# Substitutions in a nanobody designed against a *Dyella* DUF2188 protein

The target was a DUF2188 domain-containing protein from an unclassified *Dyella*.

Target sequence: MLIIDIPFAPDRGAHWTIAIGRERRRSFASRQDAIQFAADEAERIQRIENRSVVINIEGADGLWRPFRTSLESIT

Starting nanobody, numbered sequentially along the chain: QVQLQESGGGLVQAGGSLRLSCAASGTTSGIAMTGWYRQAPGKEREFVAAIFKSGKIRYADSVKGRFTISRDNAKNTVYLQMNSLKPEDTAVYYCAVFIEKGSGFDIETYWGQGTQVTVSS

This is the structural model for those sequences.
Amino acid sequence: MLIIDIPFAPDRGAHWTIAIGRERRRSFASRQDAIQFAADEAERIQRIENRSVVINIEGADGLWRPFRTSLESIT
Amino acid sequence: QVQLQESGGGLVQAGGSLRLSCAASGTTSGIAMTGWYRQAPGKEREFVAAIFKSGKIRYADSVKGRFTISRDNAKNTVYLQMNSLKPEDTAVYYCAVFIEKGSGFDIETYWGQGTQVTVSS
């Protein structure tokens, strides 16, 4: 299972930086772009590699909430 | 539509303390999080501390135990109490507010002008 964490606020350089696994890091000037990339990448990983991906998003209340790509690849 | 004014910076000897203030004005009702960032010469702006509207607080590892963020809702002001200051804390400190827009994915950000903190050895 792969986990992608998306914080509410930027960290370094006023950018949202996300890590995809242990080897890939991407930085975005907007949180919306980071979330969209994470969603697209999660779909690709599930389709191509048949791996589960969880996207953890930090909400406006400071709580992290998981969003899973469907484990049911066809509905 | 949010204006931020930082204050409380200055020169202090190592081991000393300062309290920074960030006063917000304008359309402040939508602020989800207020944060402090800092930028040392030649370095990128980095996260220091934040307080969410809910009251949840986060700190960078480098300041945990030494800095305390707090909020006075009546004054629309967020404070950063900085204790046990080190020369490596020398930076311009910026206040930022983050406003959740629409579905909550779009984050509107406002920055202050910054206040200089200089810690001498």

All structures, and every judgement that a change strengthened, weakened or preserved binding, came from computation rather than measurement.

## 1. p.Phe98Trp

In the nanobody's CDR3, Phe98, which rested against Ala9 and Pro10 in a target loop, was replaced by tryptophan. When binding was assessed, the variant was predicted to bind far less strongly than the starting design, which remained the working design. Trp98 kept both contacts and reached the target's Phe8, but the binder's Ile107 lost target Trp16. The larger ring may have fitted only by disturbing its neighbours.

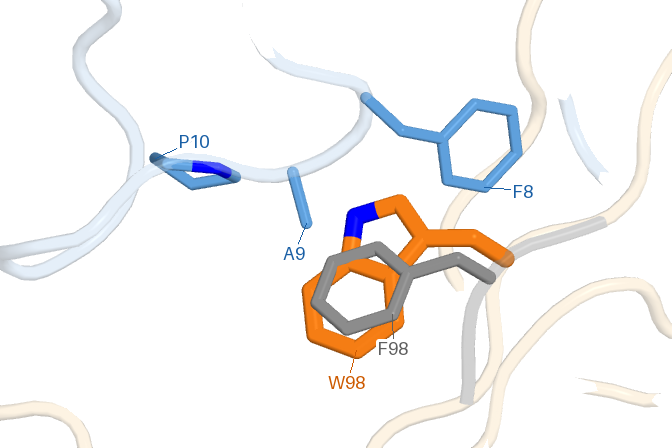
The p.Phe98Trp substitution, with the old side chain in gray, the new one in orange, and target Phe8, Ala9 and Pro10 in blue. The close-ups each come from a single predicted structure, whose polar contacts are dashed; the text follows the consensus of the predictions, so the two can differ.

## 2. p.Phe52Leu and p.Gly104Phe

Phe52 in CDR2 lay across the target's Phe8, Glu58, Ala60, Asp61 and Gly62, while the backbone of Gly104 in CDR3 hydrogen-bonded to target Arg31. They became leucine and phenylalanine, respectively. Versus the working design, this variant was probably a far weaker binder, and it was discarded. No reliable complex emerged. Leucine lacks the flat face that suits a stretch of exposed backbone, but the two substitutions could not be judged separately.

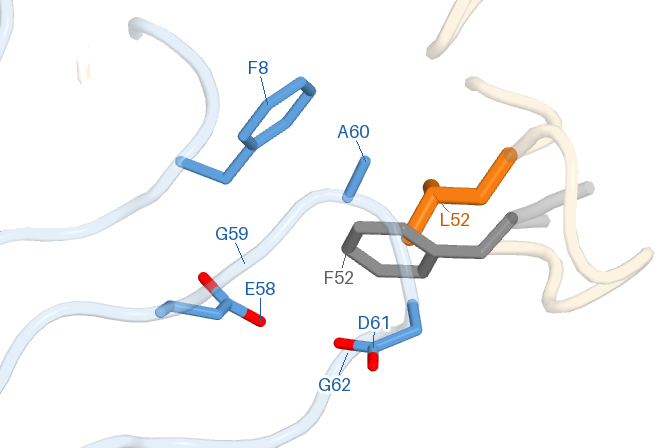
The p.Phe52Leu substitution beside target Phe8 and Glu58 to Gly62.

## 3. p.Phe52Leu and p.Gly104Thr

Leucine again replaced the ring covering the target's Phe8 and Ala60 loop, while Gly104, the partner of target Arg31, became threonine. The variant was predicted to be a much weaker binder than the working design and was dropped. Its position on the target was again uncertain. Similar results with a large and a small residue at 104 cast suspicion on the shared Leu52, without proving it responsible.

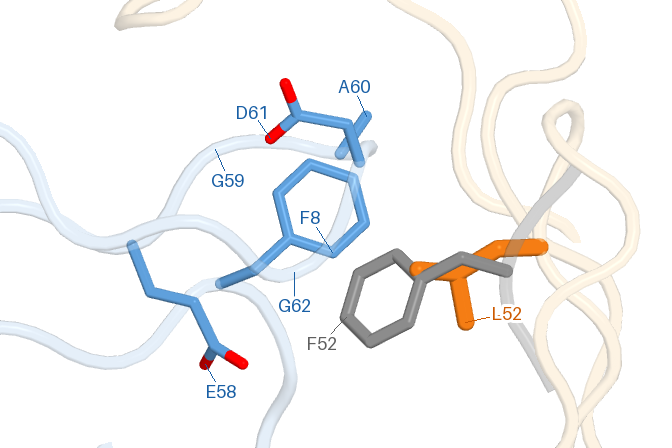
The p.Phe52Leu substitution with target Phe8, Glu58, Ala60, Asp61 and Gly62.

## 4. p.Lys56Asn and p.Arg58Tyr

In CDR2, Lys56 leaned on the target's Gly62, and Arg58 formed a salt bridge with target Glu58. Exchanging them for asparagine and tyrosine made the nanobody bind far worse in the prediction, so the working design stood. The variant could not be placed with confidence. Removing both positive charges beside the target's acidic Glu58 and Asp61 plausibly cost electrostatic attraction, and tyrosine could not have reproduced the salt bridge.

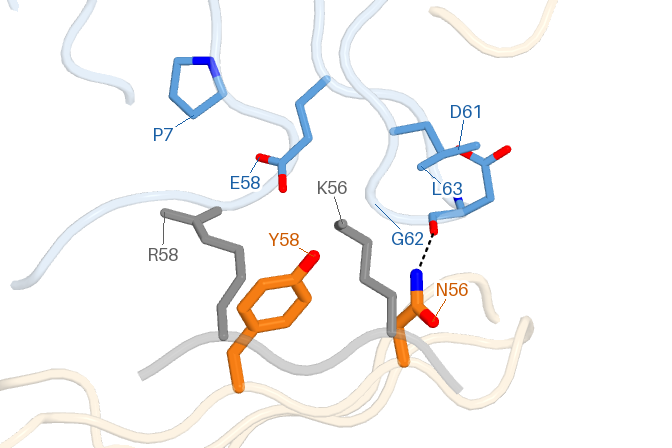
The p.Lys56Asn and p.Arg58Tyr substitutions near target Glu58, Asp61, Gly62 and Leu63.

## 5. p.Phe52Met and p.Gly104Asp

Methionine replaced Phe52 over the target's Phe8 and Ala60 loop, and aspartate replaced Gly104 at target Arg31. Next to the working design, the variant was expected to bind worse, and it was not kept. Met52 retained only target Asp61 and Gly62, and the binder's Ser54 lost its hydrogen bond to Asp61. Asp104 made no stable contact, although its charge might have complemented Arg31. Both sites appeared loosened, despite new contacts from the binder's Phe105 to target Ile57 and Phe67.

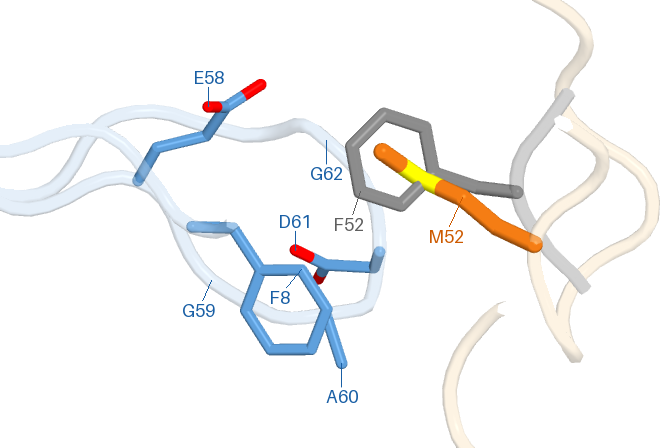
The p.Phe52Met substitution alongside target Phe8 and Glu58 to Gly62.

## 6. p.Gly104Ile

Gly104, which met the target's Arg31 through its backbone, was changed on its own to isoleucine. On assessment, predicted binding was about as strong as that of the working design, which was retained. Ile104 preserved the hydrogen bond and added contacts with target Ile35 and Ile74, while the binder's Phe105 reached target Gln32 and Thr75. Glycine was evidently dispensable here, but the added contacts brought no clear benefit.

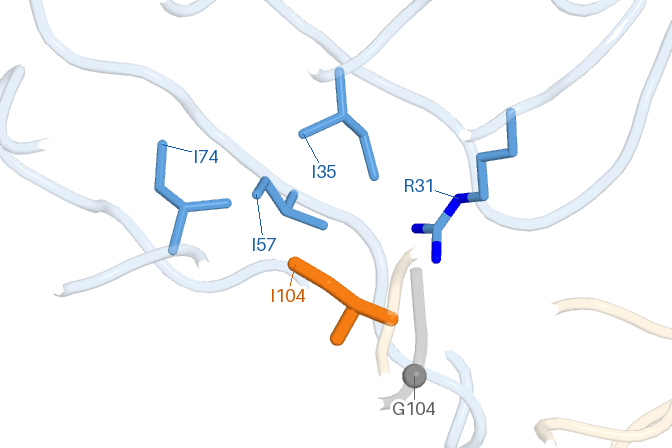
The p.Gly104Ile substitution among target Arg31, Ile35, Ile57 and Ile74.

## 7. p.Phe105Ile and p.Ile107Trp

In CDR3, Phe105 touched Ile35 on the target's helix, and Ile107 nestled among target Phe8, Trp16 and Arg31. They became isoleucine and tryptophan, respectively. Compared with the working design, the variant was probably much the weaker binder and was set aside. No dependable binding geometry was found. Tryptophan may have overfilled the space at 107, although losing the ring at 105 could also have mattered.

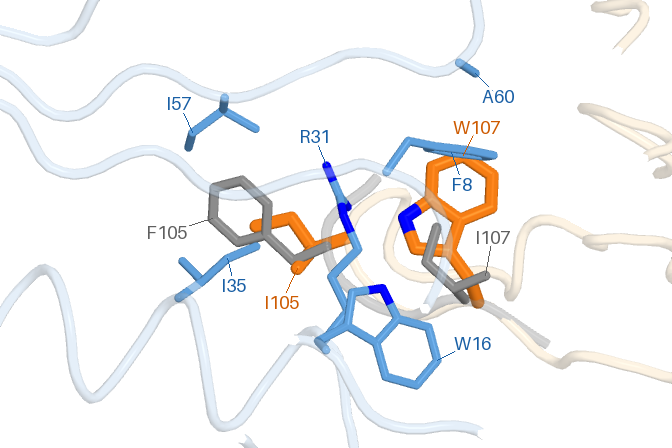
The p.Phe105Ile and p.Ile107Trp substitutions with target Phe8, Trp16, Arg31 and Ile35.

## 8. p.Phe52Leu and p.Lys56Glu

This round put leucine in place of Phe52, which spanned the target's Phe8 and Ala60 loop, and glutamate in place of Lys56, beside target Gly62. The variant was modelled as a weaker binder than the working design and was rejected. Both new residues merely grazed that loop, and the binder's Ser54 let go of target Asp61. Lost aromatic surface and repulsion between Glu56 and Asp61 were both plausible causes. A complex was still obtained, so Leu52 did not invariably prevent one.

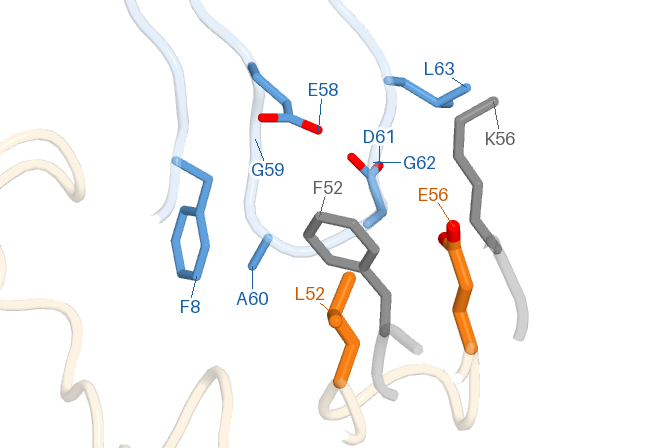
The p.Phe52Leu and p.Lys56Glu substitutions beside target Phe8 and Glu58 to Leu63.

## 9. p.Phe105Tyr and p.Asp106Glu

In CDR3, Phe105, against the target's Ile35, became tyrosine, and Asp106, which only brushed target Gln32, became glutamate. The pair made no appreciable difference to computed binding and was not adopted. Tyr105 kept Ile35, reached target Ile74 and Thr75, and hydrogen-bonded to the Ile74 backbone; Glu106 stayed peripheral. Preserving the ring and the charge probably explained the tolerance. A new hydrogen bond can yield little when it simply replaces one to water.

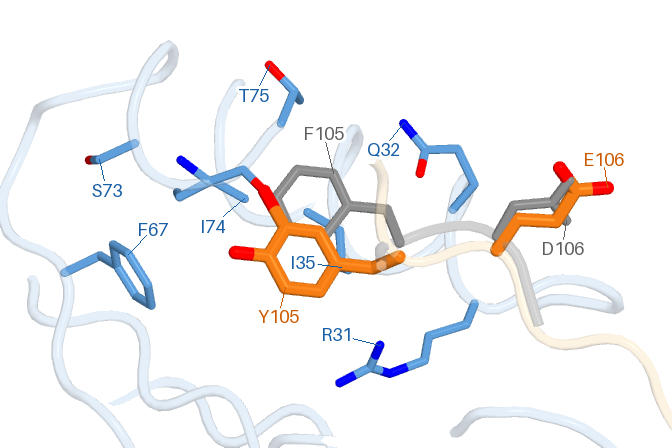
The p.Phe105Tyr and p.Asp106Glu substitutions near target Arg31, Gln32, Ile35, Ile74 and Thr75.

## 10. p.Lys53Ser

Lys53 in CDR2, which had no persistent contact with the target, was shortened to serine. The variant was predicted to bind about as well as the working design, which stayed in place. Ser53 made only glancing contact with target Ala60, so in this arrangement neither side chain seemed to contribute much.

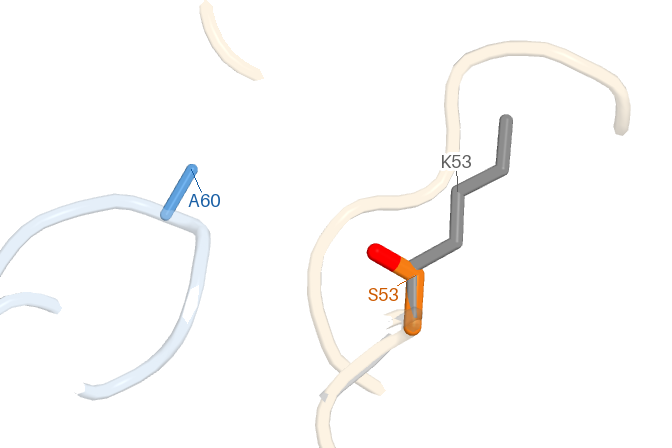
The p.Lys53Ser substitution next to target Ala60.

## 11. p.Ile107Arg

Arginine replaced CDR3 residue Ile107, which sat among the target's Phe8, Trp16 and Arg31. When assessed, the variant was predicted to bind far less strongly than the working design and was discarded. It had no well-defined position on the target. A long, charged side chain probably suited neither this largely hydrophobic site nor the positive charge of Arg31. Together with round 7, this suggested a need for a compact nonpolar residue.

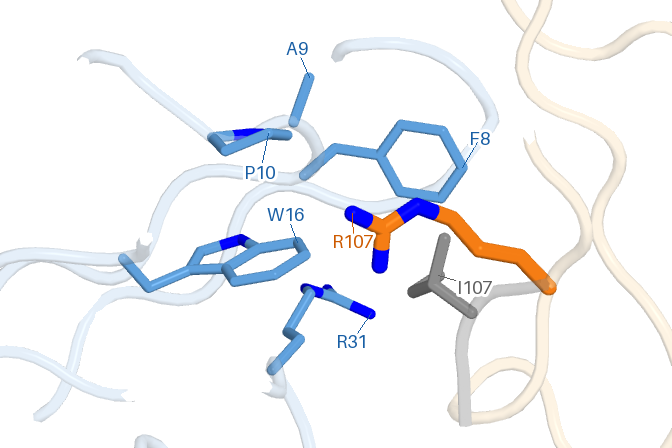
The p.Ile107Arg substitution with target Phe8, Pro10, Trp16 and Arg31.

## 12. p.Ala32Pro and p.Gly104Ile

Ala32 in CDR1, which touched the target's Phe8 and Ala60, became proline, and Gly104, bonded to target Arg31, again became isoleucine. Versus the working design, the variant was probably the stronger binder, and it became the new working design.

Pro32 itself made no lasting contact. Ile104 kept the Arg31 bond but now lay against target Ile57, Glu58, Gly59, Arg65 and Phe67, a strand surface with nonpolar groups suited to its branched side chain. The binder's Lys53 and Lys56 gained hydrogen bonds to the backbones of target Ala60 and Gly62, respectively, while Phe52 lost target Phe8. Since p.Gly104Ile alone had been neutral, proline appeared necessary to the gain, perhaps by constraining CDR1 and reseating the adjacent loops. Its effect alone was not tested.

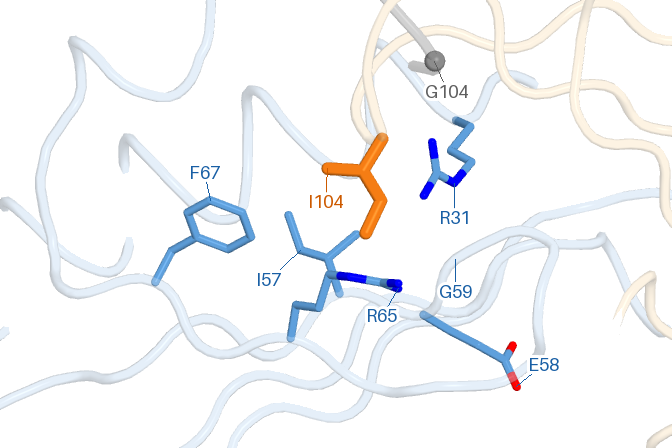
The p.Gly104Ile substitution with target Arg31, Ile57, Gly59, Arg65 and Phe67.

## 13. p.Arg58Ser and p.Phe98Tyr

Serine replaced Arg58, the salt-bridge partner of target Glu58, and tyrosine replaced Phe98, which now touched target Phe8, Ala9 and Pro10. The variant was a far weaker predicted binder than the working design and was not pursued. No trustworthy complex was obtained. Serine could not maintain the ion pair, and tyrosine may have pushed a hydroxyl into a snug nonpolar site; either could have accounted for the result.

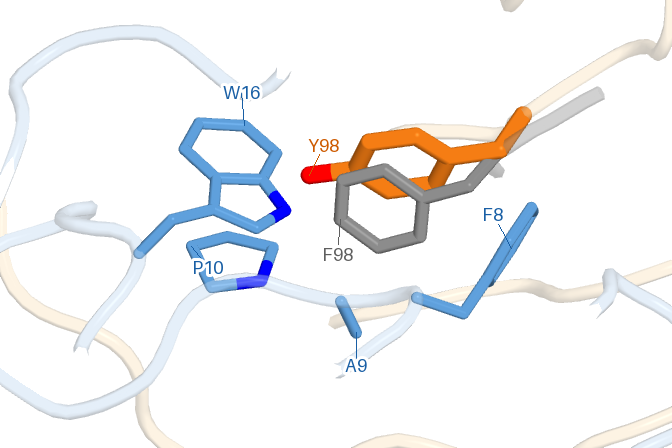
The p.Phe98Tyr substitution beside target Phe8, Ala9, Pro10 and Trp16.

## 14. p.Pro32Leu and p.Phe98Tyr

Tyrosine again replaced Phe98 against the target's Phe8 to Pro10, while Pro32, which had no regular target contact, became leucine. These substitutions were computed to make binding far worse, leaving the working design unchanged. The binding mode was again unresolved. The recurrence cast suspicion on Tyr98, but leucine also removed proline's backbone constraint, so the cause remained ambiguous.

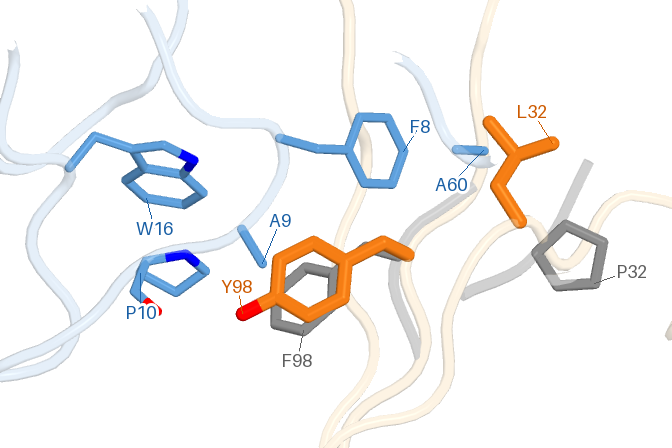
The p.Pro32Leu and p.Phe98Tyr variant laid onto the earlier design's pose, with target Phe8, Ala9, Pro10, Trp16 and Ala60.

## 15. p.Lys53Ser

Serine was tried again in place of Lys53, which now touched the target's Ala60 and shared a backbone hydrogen bond with it. Next to the working design, the variant was predicted to bind better, and it was carried forward with Pro32 and Ile104. Ser53 preserved the backbone bond and added hydrogen bonds to the backbones of target Ala60 and Asp61. The substitution had been neutral in round 10, which suggested that its short hydroxyl side chain helped only once CDR2 sat close enough to this loop.

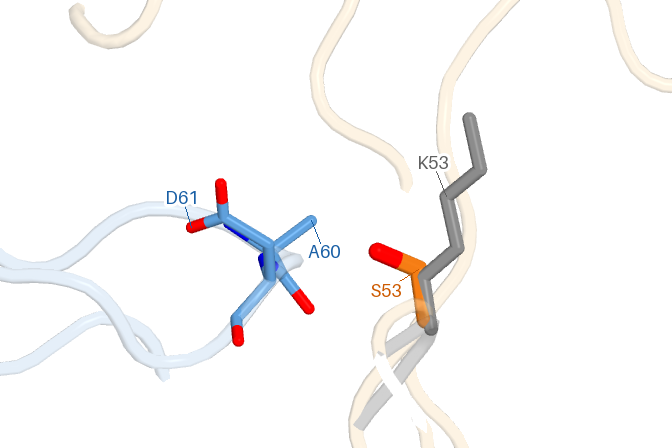
The p.Lys53Ser substitution beside target Ala60 and Asp61.

## 16. p.Thr28Leu and p.Ser54Asn

Thr28 in CDR1, without a stable target contact, became leucine, and Ser54 in CDR2, hydrogen-bonded to the backbone of target Asp61, became asparagine. In the assessment, the variant was expected to bind about as strongly as the working design, which it did not replace. Leu28 remained unengaged, and Asn54 reproduced the bond to Asp61. Either small polar residue apparently served at position 54.

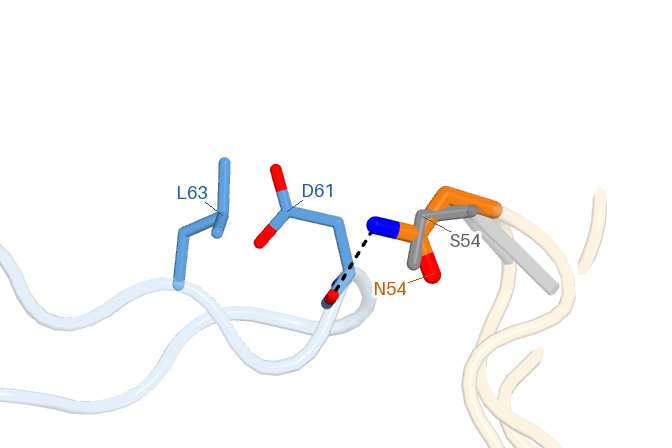
The p.Ser54Asn substitution near target Asp61 and Leu63.

## 17. p.Ser54Asn and p.Thr109Val

Asparagine again replaced Ser54 at the target's Asp61, and valine replaced CDR3 residue Thr109, which lightly touched target Trp16. Versus the working design, this variant was probably a far weaker binder, and it was dropped. Asn54 kept its hydrogen bond, whereas Val109 had no consistent target contact. Round 16 pointed to valine as the likelier cause, but so faint a lost contact did not explain the size of the drop. The threonine hydroxyl may have supported the shape of CDR3.

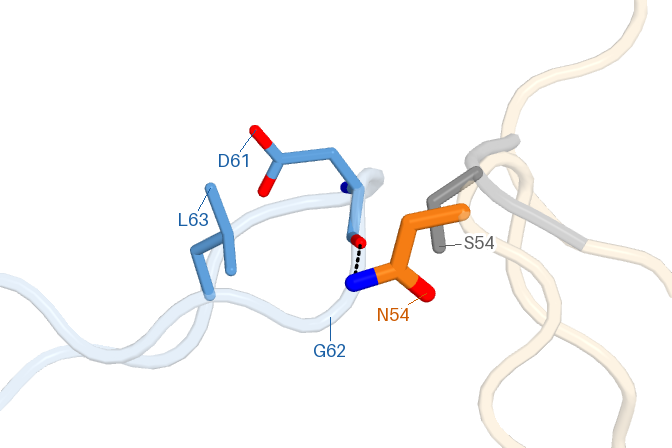
The p.Ser54Asn substitution with target Asp61, Gly62 and Leu63.

## 18. p.Phe98Val

Phe98, lying against the target's Phe8, Ala9 and Pro10, was reduced to valine. The variant was predicted to be a much weaker binder than the working design and was rejected. Val98 no longer reached Pro10, and the binder's Ile31 and Ser53 lost their hold on target Ala60, although Pro32 moved against it. With tryptophan also disfavored, the site seemed closely matched to phenylalanine in size and shape.

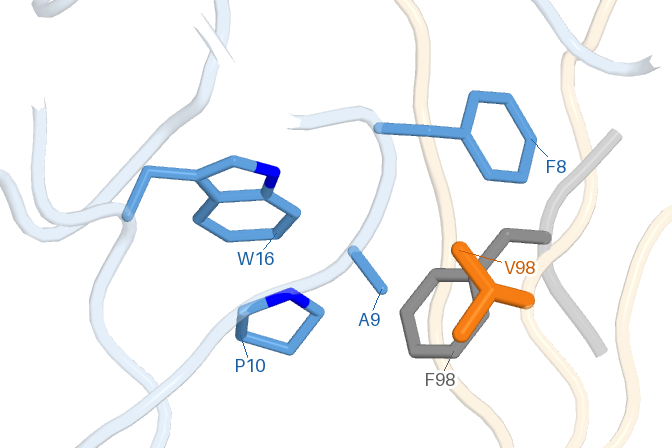
The p.Phe98Val substitution with target Phe8, Ala9, Pro10 and Trp16.

## 19. p.Ile57Thr

The nanobody's own Ile57, in CDR2 and without a sustained target contact, was changed to threonine. This made the nanobody bind far worse in the prediction, and the working design was kept. Thr57 also stayed clear of the target, yet the binder's Ile31 and Ser53 lost their contacts with target Ala60, as in round 18. The effect was presumably indirect, with isoleucine helping to hold CDR2 in position.

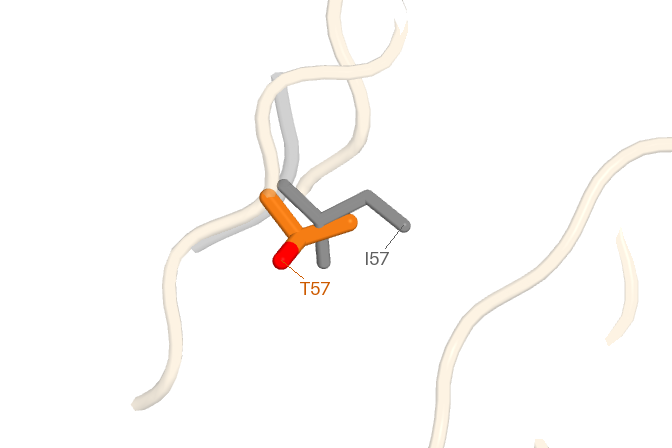
The p.Ile57Thr substitution, with no target residue close enough to be drawn.

## What the predictions favored

The best design carried p.Ala32Pro, p.Lys53Ser and p.Gly104Ile. It was predicted to bind far better than the starting nanobody, through a confidently modelled interface.

Final sequence: QVQLQESGGGLVQAGGSLRLSCAASGTTSGIPMTGWYRQAPGKEREFVAAIFSSGKIRYADSVKGRFTISRDNAKNTVYLQMNSLKPEDTAVYYCAVFIEKGSIFDIETYWGQGTQVTVSS

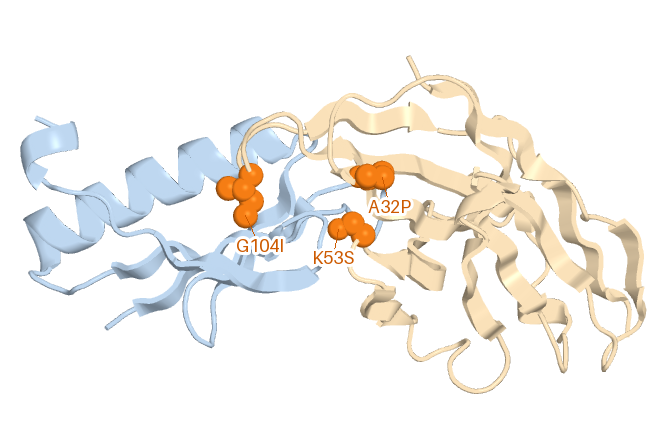
The final complex, with the target in pale blue, the binder in pale orange and the side chains that differ from the start as orange spheres.

Around the target's Phe8 to Pro10 and Trp16, the predictions favored closely fitted nonpolar residues: phenylalanine at binder position 98 and isoleucine at 107. Met33 also covered this region, and framework residues Tyr37, Glu44 and Arg45 held the target loop from Pro10 to Gly13, although none of these was varied. The target's helix and adjoining strands accommodated Ile104, with its backbone bond to Arg31, and an aromatic ring at 105.

Along the target's Glu58 to Gly62, the favored arrangement was a flat ring at binder position 52, small hydrogen-bonding residues at 53 and 54, and positive charges at 56 and 58. The evidence for 52, 56 and 58 came only from paired substitutions. Ser53 helped only after Pro32 and Ile104 were in place, and Ile104 was neutral without Pro32.

The predictions argued against a larger or smaller residue at 98, charge and probably bulk at 107, and loss of the ring at 52 or of the positive charges facing the acidic loop. They also favored leaving the binder's Ile57 and probably Thr109 intact, although these made little or no contact with the target.